An antibody at this site on bacterial 6-carboxy-5,6,7,8-tetrahydropterin synthase must cover helices and loops in which acidic, basic and amide side chains lie among nonpolar ones, satisfying the polar groups as it buries them. Every structure and binding effect described here is computed, not measured.

Target: MPKWIVSKSIEIDASHIVEGYNGPCARLHGHRWRIEASIIVEKLNEIGIGIDFSEIKQKLENLNLDHQHLNDIISPATAESLAKYIFDTLKQQGLNVLKVTVWETPNNKIEYSDD

Starting Fv: VH: QVQLQESGAELVRPGASVKLSCKASGYTSTVYRINWVKQRPGQGLEWIGNIVAPTGYTNYNQKFKDKATLTVDKSSNTAYIQLSSPTSEDSAVYYCTRKHLSVQYWGQGTTLTVSA VL: DIQLTQSPALMSASPGEKVTMTCSASSSVYSVYWYQQKPRSSPKPWIYLTSNLVSGVPARFSGSGSGTSYSLTISSMEAEDAATYYCQQDDIDTSTFGGGTKLELK

Here is the predicted structure of the unmutated complex.
Amino acid sequence: MPKWIVSKSIEIDASHIVEGYNGPCARLHGHRWRIEASIIVEKLNEIGIGIDFSEIKQKLENLNLDHQHLNDIISPATAESLAKYIFDTLKQQGLNVLKVTVWETPNNKIEYSDD
Amino acid sequence: QVQLQESGAELVRPGASVKLSCKASGYTSTVYRINWVKQRPGQGLEWIGNIVAPTGYTNYNQKFKDKATLTVDKSSNTAYIQLSSPTSEDSAVYYCTRKHLSVQYWGQGTTLTVSA
Amino acid sequence: DIQLTQSPALMSASPGEKVTMTCSASSSVYSVYWYQQKPRSSPKPWIYLTSNLVSGVPARFSGSGSGTSYSLTISSMEAEDAATYYCQQDDIDTSTFGGGTKLELK
Repeated sequence: MPKWIVSKSIEIDASHIVEGYNGPCARLHGHRWRIEASIIVEKLNEIGIGIDFSEIKQKLENLNLDHQHLNDIISPATAESLAKYIFDTLKQQGLNVLKVTVWETPNNKIEYSDD
Repeated sequence: QVQLQESGAELVRPGASVKLSCKASGYTSTVYRINWVKQRPGQGLEWIGNIVAPTGYTNYNQKFKDKATLTVDKSSNTAYIQLSSPTSEDSAVYYCTRKHLSVQYWGQGTTLTVSA
Repeated sequence: DIQLTQSPALMSASPGEKVTMTCSASSSVYSVYWYQQKPRSSPKPWIYLTSNLVSGVPARFSGSGSGTSYSLTISSMEAEDAATYYCQQDDIDTSTFGGGTKLELK
């Protein structure tokens, strides 16, 4: 069966303390994170759209993670946990999520999917 | 700063469903996670589950999955735990907790007594 | 499911003594939280993310550890430190408390 994968990302500013490290890396610091959801679509609507990018954007924005201290929501407060949390949340909301991708920095990403 | 005000003590008969509340005040964010914790007299602490506002994302300790239902009302910053078919084993103090800047703050606790 | 075992379950210390209590996890965890509870009171946050003292906690307290082994230390016991101490691990989906260590003034 053919399928489309529709992806949309947003950026958030959030702080975290990296648990389990010793020394300066265990201190509070902030990042501009990029978070992306990739949604599986098997059918297109009458105008050829599977899921509106604005719908994915809105669901990511409704996580309300911007300007937050991530340790208050997830534990450990790592990119890996953030990706899983977003994936599980979107899946519980009924989206057919393929994966969630999180960039802690522009060059470092984590992808989470359950197969 | 973050304050959690729990509902008052409850005395209920077995089987009479009960709903306890936890109102957050002080510093409130647009997203927060509320945990519920049970402590029987003279016993340790037992995690029941948690719920995230505004998404409603929930997690339960498997032991409590058929006993407790967690809900949240974002407009009033109030979280609820509903206990179905209470028995004497459900008699305990019930706490709600919330993290703020990595510190887990506790409500004062609600004592539930289920009469025999 | 992660189990936390606190040791000892009960201990006594005289004023001025160094106190160490432990929290052992059945599998590796990333950090632990510590709470102090006195009779008829709710637990109070004491140490967060393994080693950070909550504001207002006396400097004689410290926390350390990694992996499966964590500890809370009081460098010099004071009478007000008599209480039950609980450790907690927290994961994105679950949380676990230890059984507690009751610390009594000798």

Antibody residues are marked HC (heavy chain) or LC (light chain) and numbered sequentially along each chain; unmarked residues belong to the target. Each mutant is built on, and compared with, the incumbent, the best design so far.

HC Thr58Gln/LC Asp93His leaves predicted affinity about level, and the starting design stays. HC Gln58 loses the backbone hydrogen bond to Gln92. In CDR-L3, LC Asp93 pairs with Lys84 but sits near the like-charged Asp88; histidine gives up the salt bridge, packs against Tyr85 and hydrogen-bonds to Asp88. Gains and losses may cancel.

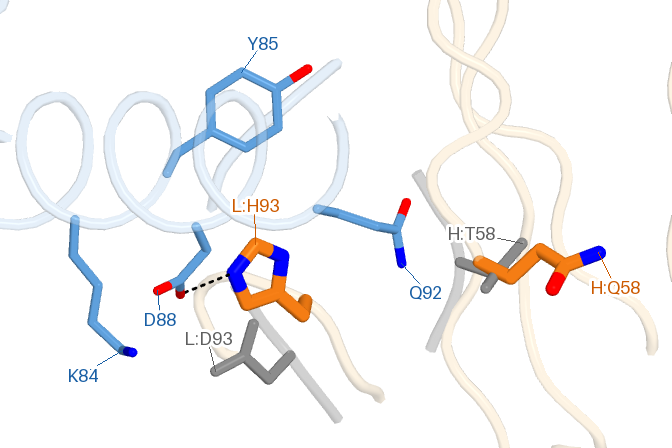
LC Asp93His and HC Thr58Gln near Lys84, Tyr85, Asp88 and Gln92, with old side chains gray, new ones orange and target residues blue. These views use one predicted model apiece and draw its polar contacts as dashes; the discussion ignores those that don't recur across predictions.

LC Tyr33Trp/LC Asp90Glu is a better predicted binder and becomes the incumbent. Neither aromatic residue at LC 33 steadily touches the target, and LC Glu90 still rests against Ser75 but loses the backbone hydrogen bond to it. Elsewhere, HC Thr30 gains a hydrogen bond to Gln68 and HC Pro54 meets Asn64, while the Lys84 salt bridge lapses. The local contacts do not explain the gain, which may be indirect.

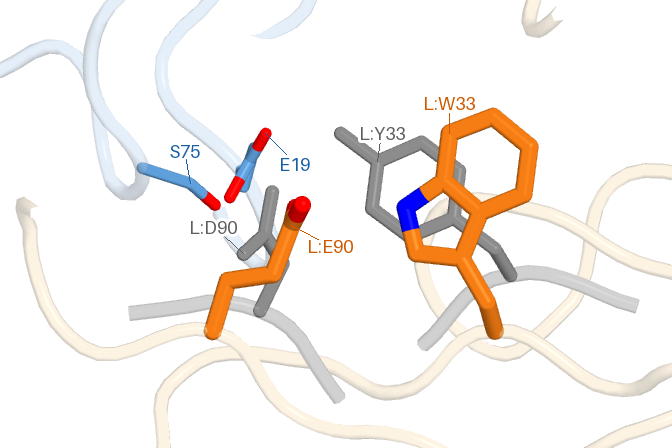
LC Asp90Glu and LC Tyr33Trp, with Glu19 and Ser75.

HC Ser29Tyr/HC Ser102Tyr is strongly disfavored by the calculation, which cannot place the antibody reliably. HC Ser29 only grazes Gln68, whereas HC Ser102, in CDR-H3, hydrogen-bonds to His69 and, through its backbone, to Asp72. A phenol ring may be too large there, though either mutation could be responsible.

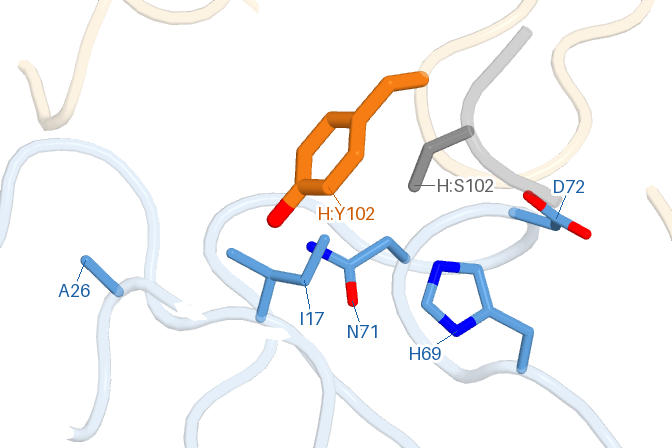
HC Ser102Tyr overlaid on the incumbent's pose, near His69, Asn71 and Asp72.

With HC Thr55Tyr/HC Ser102Asn, predicted affinity is much lower. The antibody docks differently: HC 55, in CDR-H2, leaves Leu63 and Thr89 for Ala26, and HC Asn102 exchanges His69 for Ile73 and Tyr85 while still bonding to Asp72. The original arrangement probably cannot accommodate one or both larger side chains.

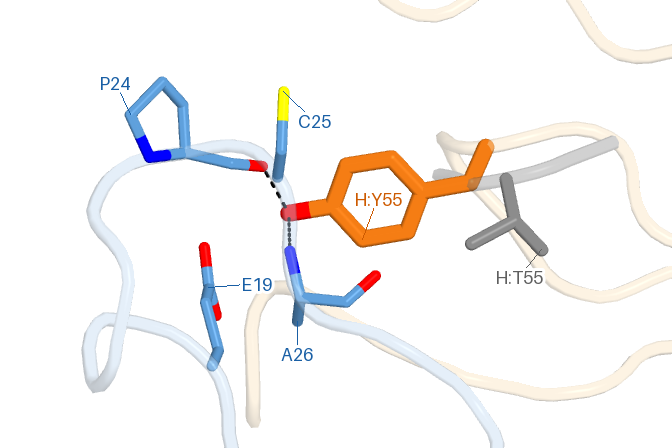
HC Thr55Tyr near Pro24, Cys25 and Ala26, with the old binder laid onto the new pose.

LC Tyr30Gly/LC Ile92Val is predicted to bind far worse, and no dependable complex emerges. Glycine removes the CDR-L1 ring that lies against Pro76. Valine shortens a side chain that packs on Ile74, Ser81 and Lys84, beside a main-chain hydrogen bond with Ser75. Losing nonpolar surface at both places plausibly undermines the light chain's hold.

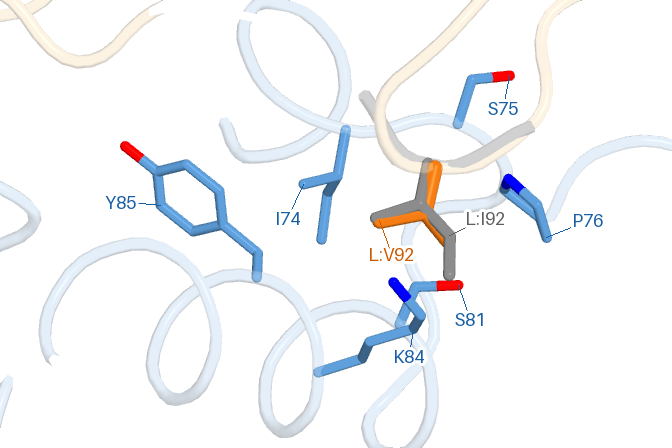
LC Ile92Val overlaid on the incumbent's pose, near Ile74, Ser75, Ser81 and Lys84.

LC Tyr30Met/LC Asp93Ala is inferior by the score. Methionine keeps the Pro76 contact and reaches Glu19, while alanine removes the charge near Asp88 but makes no lasting contact. These changes do not obviously account for the decline; a flexible chain may cover proline less well than a ring does.

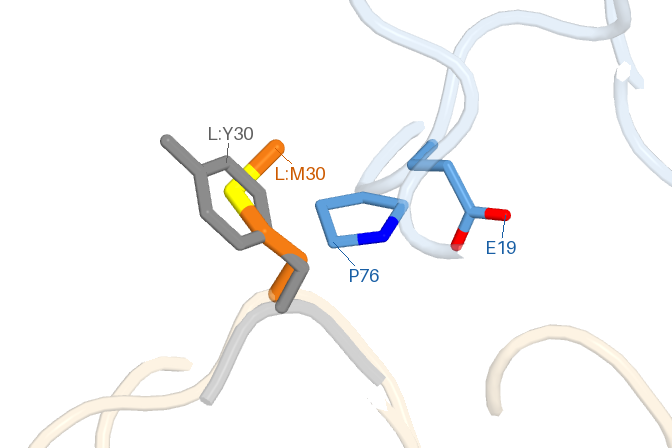
LC Tyr30Met, with Glu19 and Pro76.

HC Arg33Ile/HC Ser102Gly is a much poorer predicted binder. Isoleucine packs against Ile73 but cannot replace the arginine's hydrogen bond to that residue's backbone. Glycine keeps the backbone bond to Asp72 and loses the bond to His69. Several CDR-H2 contacts also disappear, and the returning Lys84 salt bridge evidently does not compensate.

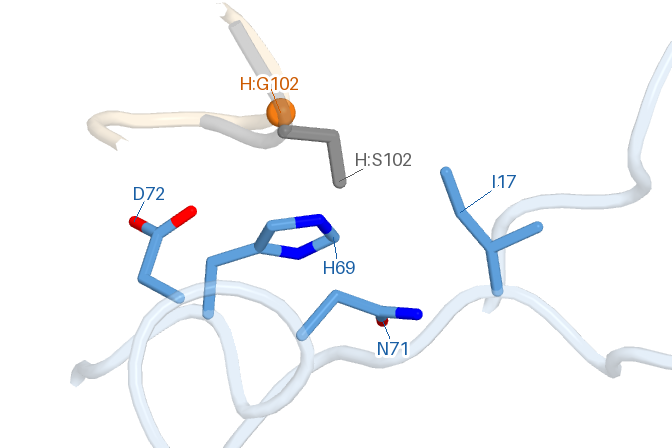
HC Ser102Gly, with Ile17, His69, Asn71 and Asp72.

The calculation favors LC Leu49Tyr/LC Ile92Phe, which becomes the incumbent. In CDR-L2, tyrosine retains leucine's packing on Glu19 and adds a hydrogen bond to Asn71. LC Phe92 preserves the Ser75 main-chain bond and the Ser81 and Lys84 contacts, trading Ile74 for Pro76. A broad ring may suit the proline and the lysine's aliphatic stem, although the two contributions are not separated.

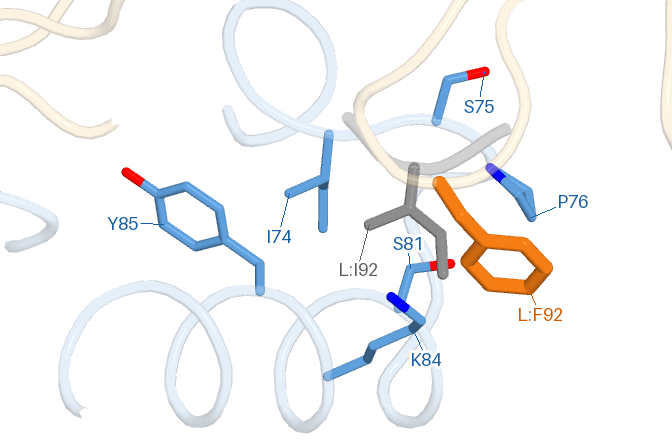
LC Ile92Phe among Ile74, Ser75, Pro76, Ser81, Lys84 and Tyr85.

For HC His100Arg/LC Asp93Val, predicted affinity is lower. Arginine, like histidine, hardly reaches Asp72 and forms no salt bridge. Valine removes the charge near Asp88 but only brushes Ile73, Ile74 and Tyr85. As with alanine, a nonpolar residue may be a poor match beside the charged Lys84 and Asp88.

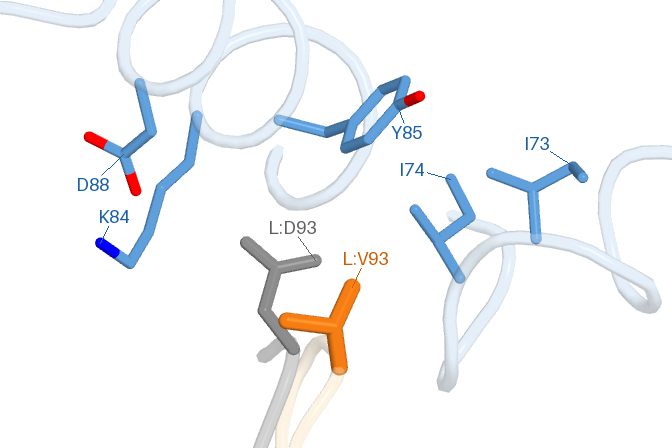
LC Asp93Val, with Ile73, Ile74, Lys84, Tyr85 and Asp88.

LC Tyr49Leu/LC Asp91Gly is far inferior by the score. Restoring leucine forfeits the Asn71 hydrogen bond, adds packing on Ile17 and keeps Glu19. LC 91 has little contact with Ser75 and Pro76 in either form, yet several CDR-H2 contacts vanish. Since an earlier incumbent tolerates leucine, one possibility is that glycine loosens CDR-L3 next to LC Phe92.

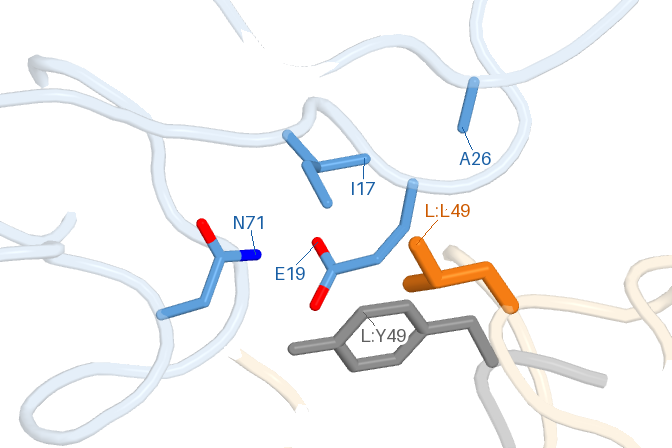
LC Tyr49Leu, with Ile17, Glu19, Ala26 and Asn71.

HC Thr30Ser/HC Leu101Phe is predicted to bind about as well as the incumbent, which is retained. Serine reproduces threonine's contacts with Asn64 and Gln68, so the methyl group seems dispensable. Phenylalanine, like leucine, packs on His69 and bonds to Asp72 through its backbone. HC Ser102 loses both hydrogen bonds, perhaps offset by new ones from HC Lys99 to Asn71 and HC His100 to Asp72.

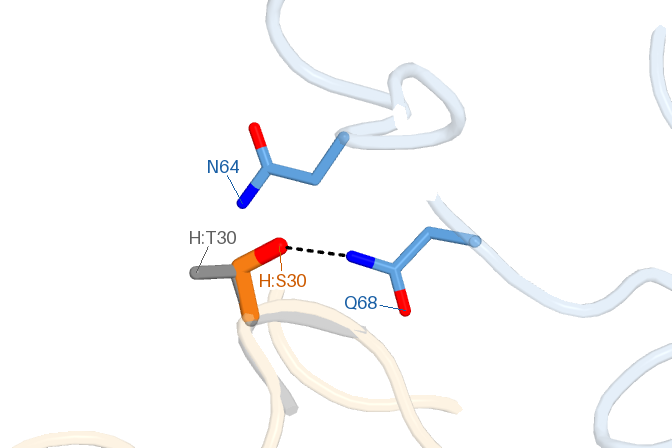
HC Thr30Ser, with Asn64 and Gln68.

Predicted affinity is far lower for HC Ser102Arg/LC Asp93Lys. Arginine abandons His69 and Asp72 for Ile17 and the Ala26 backbone, and lysine puts a positive charge beside Lys84. HC Thr30 and HC Pro54 also lose Asn64. Bulk in CDR-H3 and repulsion in CDR-L3 could both contribute.

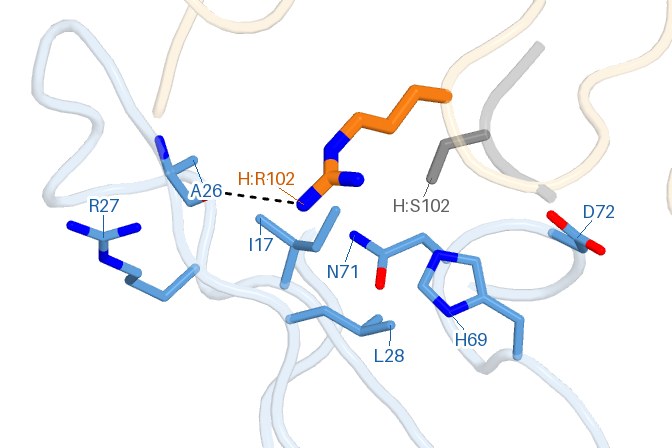
HC Ser102Arg, with Ile17, Ala26, His69 and Asp72.

HC Tyr32Ile/HC Tyr57Gln is heavily disfavored by the calculation, and its docking is uncertain. HC Tyr32 scarcely meets Ile73, but HC Tyr57 spans Tyr85, Asp88, Thr89 and Gln92 along a helix. Loss of that broad aromatic face is the likelier cause, though HC Tyr32 might support its own loop.

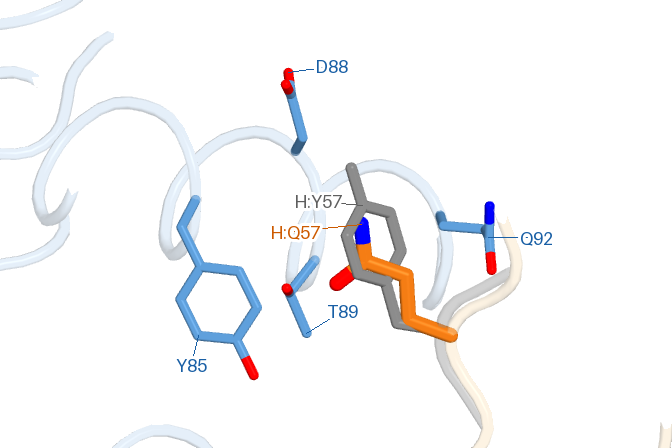
HC Tyr57Gln overlaid on the incumbent's pose, near Tyr85, Asp88, Thr89 and Gln92.

HC Ser29Val/LC Glu90Ser is predicted to bind much worse. Valine loses a marginal contact with Gln68, serine nearly loses touch with Ser75, and the antibody shifts. Both aspartate and glutamate pack there, so serine may be too short, but branching at HC 29 could also disturb CDR-H1.

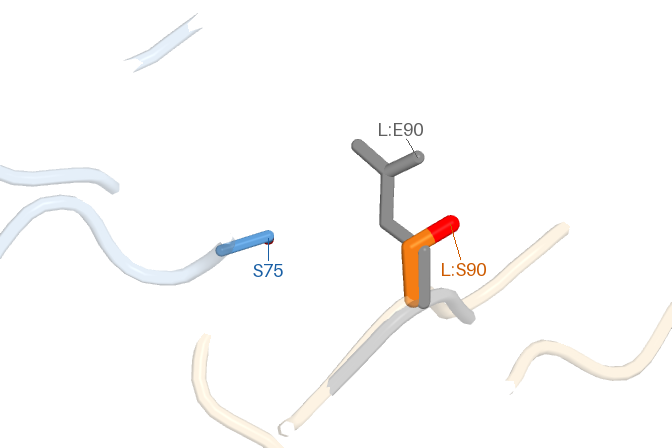
LC Glu90Ser, with Ser75.

HC Ser29Ala/LC Tyr49Gln is essentially tied by the score, so the incumbent stands. Alanine, like serine, only skims Gln68. Glutamine keeps the Glu19 packing without the Asn71 hydrogen bond, suggesting that neither this bond nor the ring is essential.

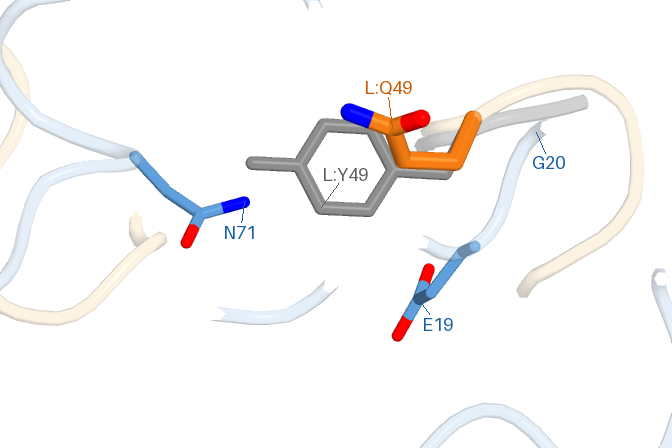
LC Tyr49Gln, with Glu19, Gly20 and Asn71.

The best design carries LC Tyr33Trp/LC Leu49Tyr/LC Asp90Glu/LC Ile92Phe. It is a far better predicted binder than the starting Fv, and its interface is modelled with confidence.

Final Fv: VH: QVQLQESGAELVRPGASVKLSCKASGYTSTVYRINWVKQRPGQGLEWIGNIVAPTGYTNYNQKFKDKATLTVDKSSNTAYIQLSSPTSEDSAVYYCTRKHLSVQYWGQGTTLTVSA VL: DIQLTQSPALMSASPGEKVTMTCSASSSVYSVWWYQQKPRSSPKPWIYYTSNLVSGVPARFSGSGSGTSYSLTISSMEAEDAATYYCQQEDFDTSTFGGGTKLELK

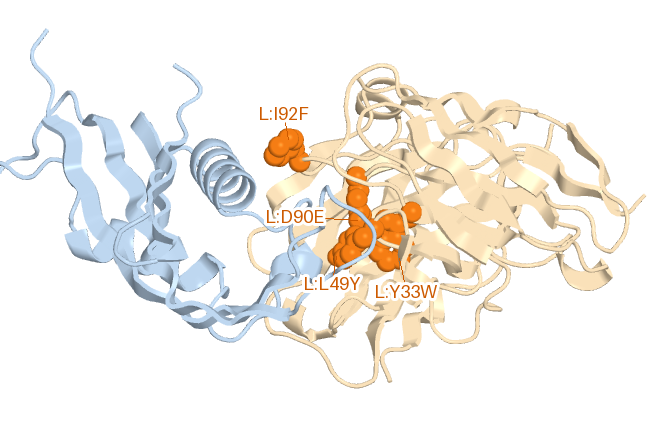
The final complex, with the target pale blue, the binder pale orange and side chains that differ from the start as orange spheres.

Because the mutations come in pairs, preferences at single positions remain inferences. The predictions favor aromatic rings at HC 57 against the Tyr85 to Gln92 helix, at LC 30 against Pro76, and at LC 92 against Pro76, Ser81 and Lys84. On the polar surface, they favor a small hydroxyl residue at HC 30 for Asn64 and Gln68, arginine at HC 33 for the Ile73 backbone, threonine at HC 55 against Leu63 and Thr89, and serine at HC 102 beside His69 and Asp72. They also favor glutamate at LC 90 against Ser75, together with tryptophan at LC 33. Tyrosine or glutamine serves at LC 49, leucine or phenylalanine at HC 101, and aspartate or histidine at LC 93. The changes to avoid, by these calculations, are bulk at HC 29, 55 and 102, glycine at HC 102 or LC 30 and 91, lysine or small nonpolar residues at LC 93, and loss of the rings that cover the target.